# Mutating an antibody Fv against HypA

The target is the hydrogenase maturation factor HypA from Rhodothermus: MHELSIARELVRLIEAEARRAGARRVRSARVVLGARSHVSAEILQFYVTHLLDPEGPAAGLVLTCERQPMRFRCGPCRIDYEPSETDWRCPRCGRIGELLETGDEVFLESLEIECAPQPNT

The starting binder is an antibody Fv: VH: EVQLVESGGGLVQPGGSLRLSCAASGFKIFGYPIHWVRQAPGKGLEWVASIYPRFDAISYADSVKGRFTISADTSKNTAYLQMNSLRAEDTAVYYCARKGRKIGIQIGGREHPYYWGQGTLVTVSS VL: DIQMTQSPSSLSASVGDRVTITCRASQSIGFRLAWYQQKPGKAPKLLIYSHDVLESGVPSRFSGSRSGTDFTLTISSLQPEDFATYYCQQNLLILKLTFGQGTKVEIK

Heavy-chain residues carry the prefix H:, light-chain residues L:, and target residues none. Numbering is sequential along each chain, rather than by an antibody scheme. Every structure and binding effect described here is computed, not measured.

The site combines a helical face of HypA, from I6 to R20, with strand segments at E98–E101 and E105–E109. CDR-H3 lays H:I105 against the helix and makes backbone hydrogen bonds to L108. CDR-H2 and CDR-L3 meet around L99, while H:F55 reaches the loop residues R36, M70 and W88. Each candidate is compared with the template, the best design so far, from which it is made.

## 1. H:Y52V

H:Y52 in CDR-H2 rests against L99 and T102, and this candidate shortens it to valine. Predicted affinity falls. The calculation finds no reliable placement for the variant, so its contacts cannot be read. Valine may be too short to cover the surface that the ring covers.

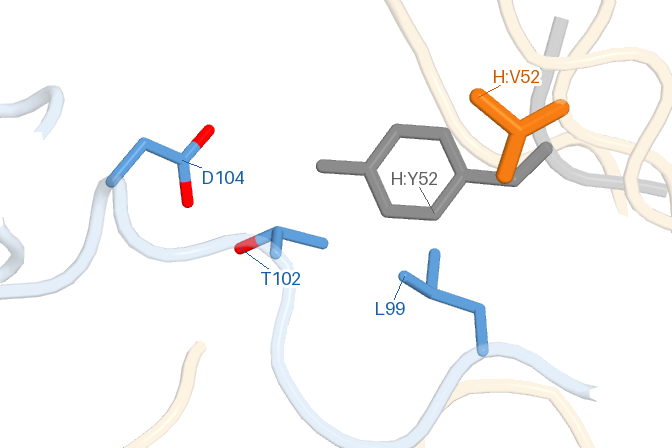
H:Y52V, with the old side chain in gray, the new one in orange, and target residues L99, T102 and D104 in blue. In every panel, a dashed line is a polar contact in that particular model; some don't hold up in repeat predictions, and the text doesn't count them.

## 2. H:A57S

H:A57, also in CDR-H2, only grazes F72 and L99. Serine adds a hydroxyl, and the candidate is predicted to bind more tightly, becoming the template.

H:S57 hydrogen-bonds to the backbone of G97 and L99. Nearby, H:D56 now meets I96 and H:S59 bonds to E98, although H:F55 loses T102 and H:I105 loses F107. A small polar group probably suits this spot because it can satisfy exposed backbone without crowding it.

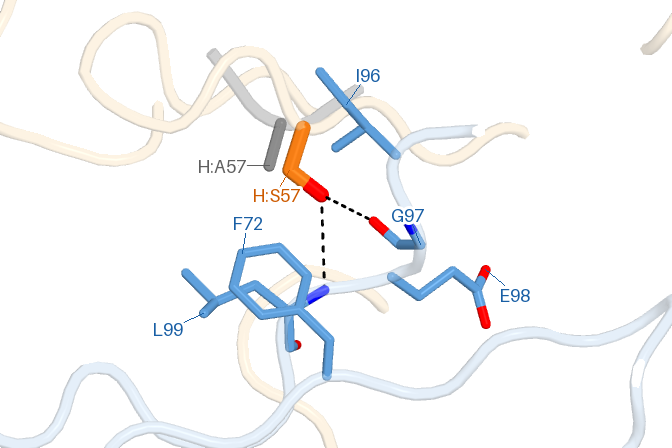
H:A57S beside target F72 and the stretch from I96 to L99.

## 3. L:D52H and L:I94V

L:D52 in CDR-L2 forms a salt bridge with R20 but lies close to the similarly charged E17. L:I94 in CDR-L3 touches L99. With histidine and valine in their places, predicted affinity rises, and both mutations are carried forward.

L:H52 hydrogen-bonds to E17 and R20 and leans on R20, while L:V94 contacts L99, E101 and T102. Relief of charge repulsion and a closer fit to the strand are both plausible, but their contributions cannot be separated.

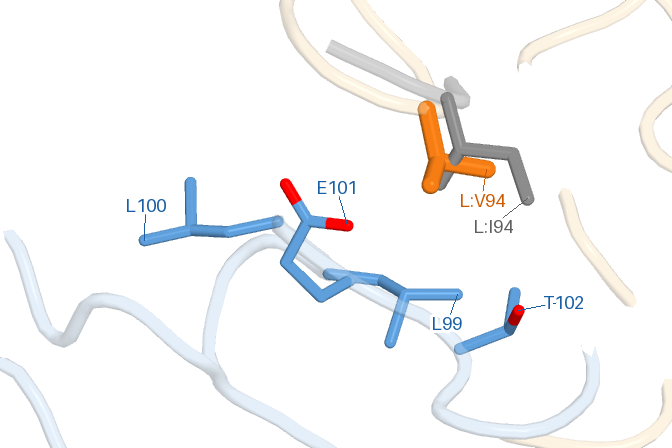
L:I94V with target L99, L100, E101 and T102.

## 4. H:I107R and H:G108N

In CDR-H3, H:I107 lies against E17 and L108, and H:G108 pairs with the backbone of L108. Both become larger and polar. The candidate is strongly disfavored by the calculation.

The binder shifts, leaving the new residues only brushing E109, and H:S57 loses its backbone bonds. Arginine may suit the nonpolar L108 poorly, or asparagine may not fit where glycine does.

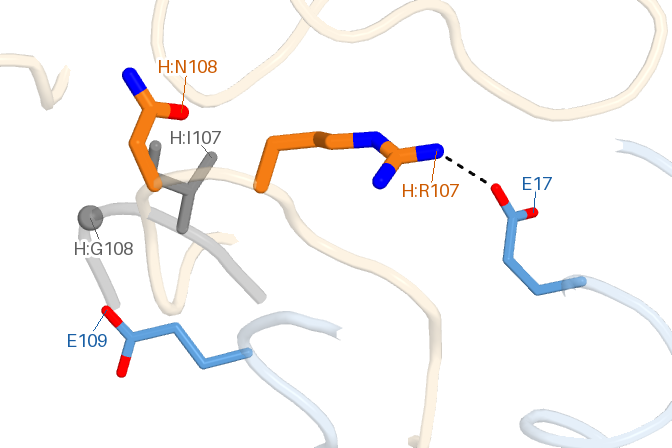
H:I107R and H:G108N near target E17 and E109, with the old binder overlaid on the new pose.

## 5. H:S57D and H:R110L

H:S57 bonds to the backbone of G97 and L99, while H:R110 in CDR-H3 forms salt bridges with E101 and E105. With aspartate and leucine there, the Fv is predicted to bind much more weakly.

No dependable complex emerges to inspect. Adding an acid and removing a base both make the binder more negative, which probably suits this glutamate-rich surface badly, though neither mutation can be blamed alone.

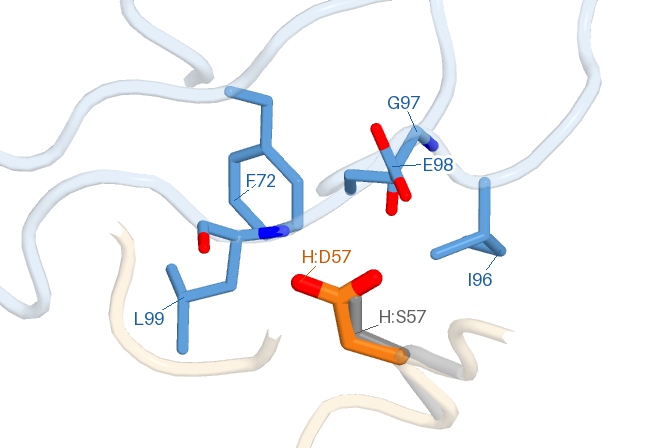
H:S57D near target F72, G97, E98 and L99, with the variant placed on the earlier design's pose.

## 6. H:S59R and H:G108W

This candidate enlarges H:S59, the CDR-H2 residue that hydrogen-bonds to E98, and H:G108, the backbone partner of L108. Predicted affinity falls sharply.

H:R59 lies along E98 and bonds to the G97 backbone, and H:W108 contacts L13 and L108. The pose changes: H:I107 moves onto I6, L10 and V106, while the bonds from H:S57 to G97 and from H:Q106 to L108 disappear. The added bulk seems to make new contacts at the cost of the existing arrangement.

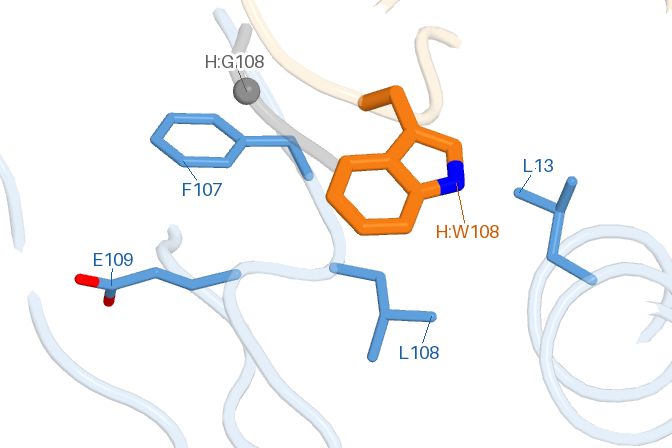
H:G108W with target L13, F107, L108 and E109, the old binder superimposed on the new pose.

## 7. H:F55V

The ring of H:F55 sits against M70, W88 and L99. Valine is also nonpolar but smaller, and the calculation disfavors it.

H:V55 still reaches M70 and W88 and picks up F72, but it leaves L99. H:S57 and H:S59 also lose their hydrogen bonds to the target, which suggests that the ring helps position the rest of CDR-H2.

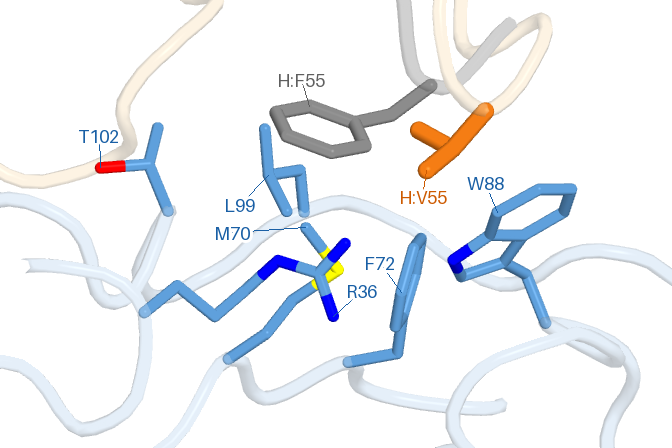
H:F55V among target R36, M70, F72, W88, L99 and T102.

## 8. H:Q106F

H:Q106 in CDR-H3 bonds to L108 backbone to backbone. With phenylalanine here, the candidate is predicted to bind more weakly. The backbone bond survives, and the contacts do not explain the loss.

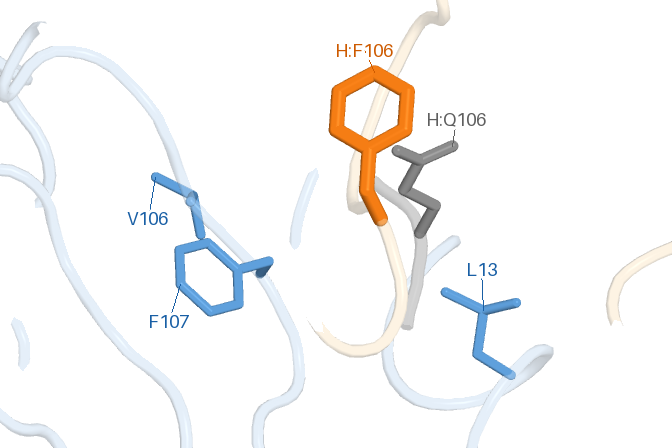
H:Q106F near target L13, V106 and F107.

## 9. H:D56E and L:H52Y

H:D56 skims I96, and L:H52 hydrogen-bonds to E17 and R20. Lengthening the acid and exchanging histidine for tyrosine leaves predicted affinity about the same, so the template stays.

H:E56 settles against I96. L:Y52 contacts both E17 and R20 but hydrogen-bonds only to E17, and L:R32 gains a salt bridge with E101. Either ring may serve at L:52, unless the two mutations have offsetting effects.

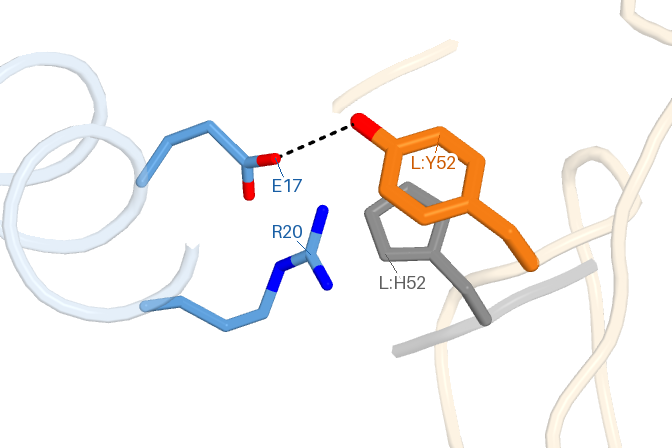
L:H52Y beside target E17 and R20.

## 10. L:K96R

L:K96 in CDR-L3 forms a salt bridge with E98. Arginine, which carries the same charge, is favored by the calculation and enters the template.

L:R96 keeps the salt bridge and also presses against E98. Its broad, flat guanidinium group probably fits the glutamate more closely than the amine of lysine does.

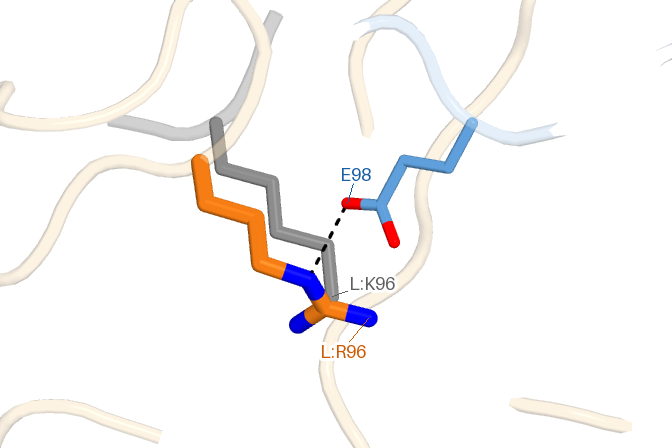
L:K96R with target E98.

## 11. L:L93Y

L:L93 in CDR-L3 touches L100 and is replaced by tyrosine. The calculation shows no clear preference, and the template is kept. L:Y93 also touches L100, while L:R96 loses its close packing against E98. The larger ring appears to add nothing that leucine lacks.

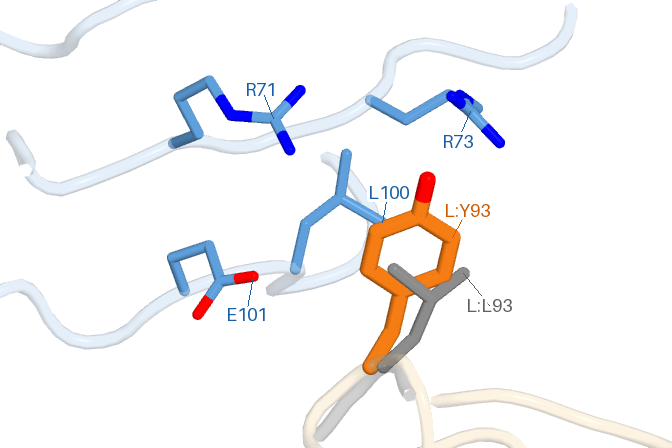
L:L93Y near target R71, R73, L100 and E101.

## 12. L:F31N and L:H52S

L:F31 in CDR-L1 makes only glancing contact with E109, whereas L:H52 both touches and hydrogen-bonds to E17 and R20. Both rings give way to small polar groups, and predicted affinity falls.

L:N31 remains marginal, and L:S52 hardly reaches R20. L:R32 also loses a salt bridge with E109, and H:I105 loses F107. Serine is probably too short to span the helix residues, though the CDR-L1 mutation may contribute.

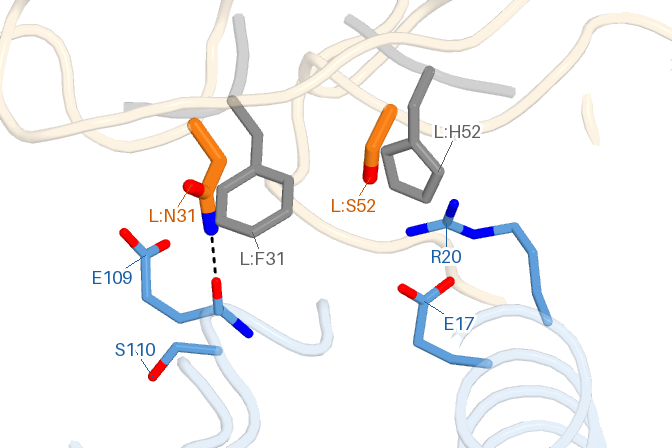
L:H52S and L:F31N with target E17, R20, E109 and S110.

## 13. H:Q106M and H:G109W

In the current template, H:Q106 lightly touches L13, F107 and L108, and H:G109 grazes E105 and F107. The candidate with methionine and tryptophan is predicted to bind more weakly.

The binder moves. H:W109 lies on L108 and L111, H:M106 just reaches V106, and H:I107 takes up I6, E9 and V106. Meanwhile H:I105 loses E9 and F107. The loop may be sliding to accommodate the new side chains.

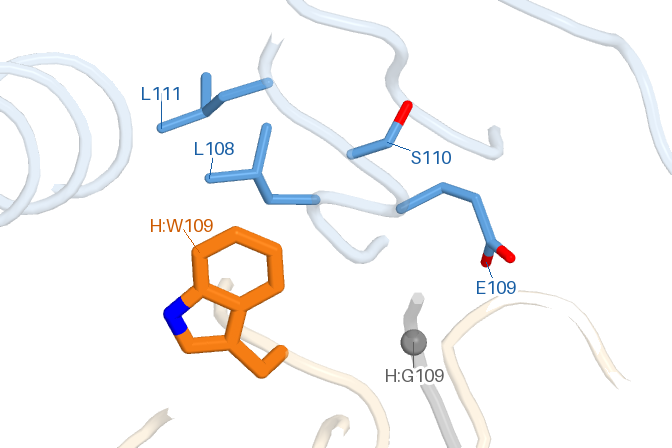
H:G109W beside target L108 to L111, with the old binder overlaid on the new pose.

## 14. H:G104I and H:G108A

H:G104 scarcely contacts E9, and H:G108 pairs with the L108 backbone. Both glycines acquire side chains, and predicted affinity falls steeply.

H:I104 only brushes V106, H:A108 keeps the backbone bond, and L:H52 loses its hydrogen bond to R20. These modest changes do not account for so large a drop. The loop may need a conformation that glycine adopts easily, at either position or both.

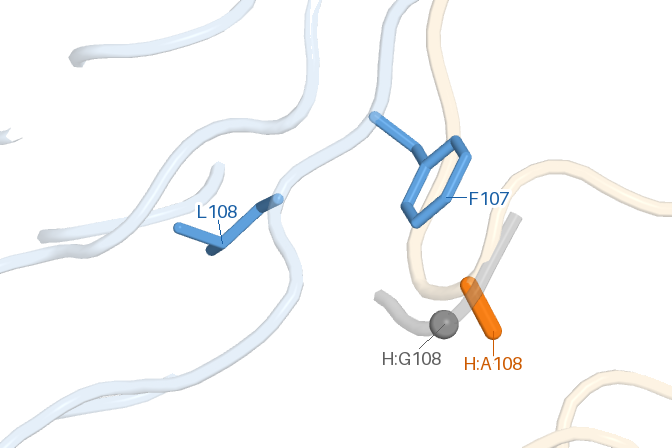
H:G108A with target F107 and L108.

## 15. L:G30R

L:G30 in CDR-L1 has no consistent contact with the target. With arginine here, predicted binding is essentially unchanged, and the mutation is not kept.

L:R30 forms a salt bridge with E109, but L:R32 gives up its own bridge to E109 and its contact with F107. One arginine seems simply to replace the other.

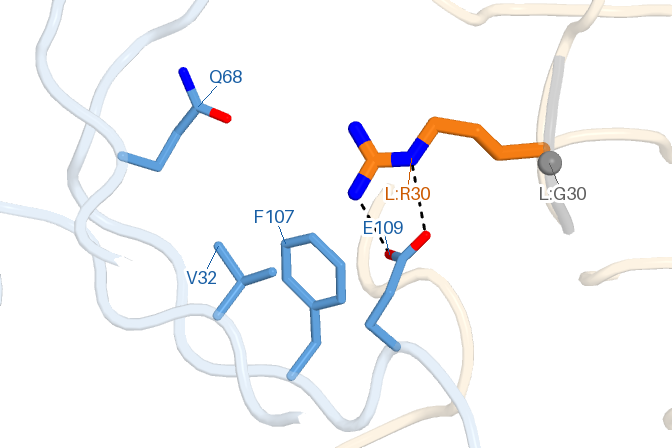
L:G30R near target V32, Q68, F107 and E109.

## 16. H:S59R

H:S59 touches and hydrogen-bonds to E98. Arginine, paired with another mutation in candidate 6, now comes alone. It is strongly disfavored by the calculation.

H:R59 does form a salt bridge with E98, but H:S57 again loses its bond to G97, and L:R32 loses F107 and E109. The long side chain probably disturbs the close fit of CDR-H2, beside a glutamate that L:R96 already serves. This mutation could therefore explain much of the result for candidate 6.

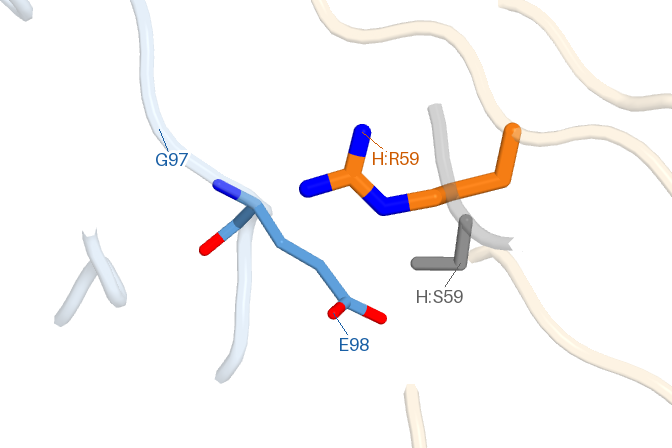
H:S59R with target G97 and E98.

## The final design and what HypA wants

The best design is candidate 10, carrying H:A57S, L:D52H, L:I94V and L:K96R: VH: EVQLVESGGGLVQPGGSLRLSCAASGFKIFGYPIHWVRQAPGKGLEWVASIYPRFDSISYADSVKGRFTISADTSKNTAYLQMNSLRAEDTAVYYCARKGRKIGIQIGGREHPYYWGQGTLVTVSS VL: DIQMTQSPSSLSASVGDRVTITCRASQSIGFRLAWYQQKPGKAPKLLIYSHHVLESGVPSRFSGSRSGTDFTLTISSLQPEDFATYYCQQNLLVLRLTFGQGTKVEIK

It is predicted to bind much more tightly than the starting Fv, and its interface is modelled with confidence.

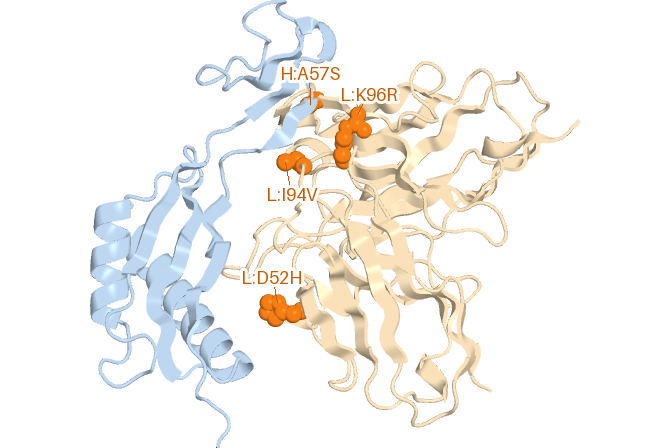
The final complex, with HypA in pale blue, the Fv in pale orange, and side chains that differ from the start as orange spheres.

Around G97–L99 and the adjoining loops, the predictions favor aromatic rings at H:52 and H:55 and small hydroxyl side chains at H:57 and H:59. The bond from H:S57 to G97 is worth preserving, since several disfavored candidates lose it. In CDR-L3, arginine is preferred to lysine at L:96 as the partner for E98, while nonpolar residues at L:93–95 cover L99 and L100.

Along the helix and neighbouring strand, the favored design keeps the hydrophobic H:I105 and H:I107, glutamine at H:106, the backbone bond from H:G108 to L108, and H:R110 facing E101 and E105. A hydrogen-bonding ring at L:52 appears to suit E17 and R20, though that evidence comes from paired mutations.

The predictions argue against shrinking the CDR-H2 rings or placing arginine at H:59. Less certainly, because those mutations come in pairs, they also argue against filling the CDR-H3 glycines or making the binder more negative opposite the acidic strands. A new salt bridge brings no predicted gain here when it displaces existing contacts.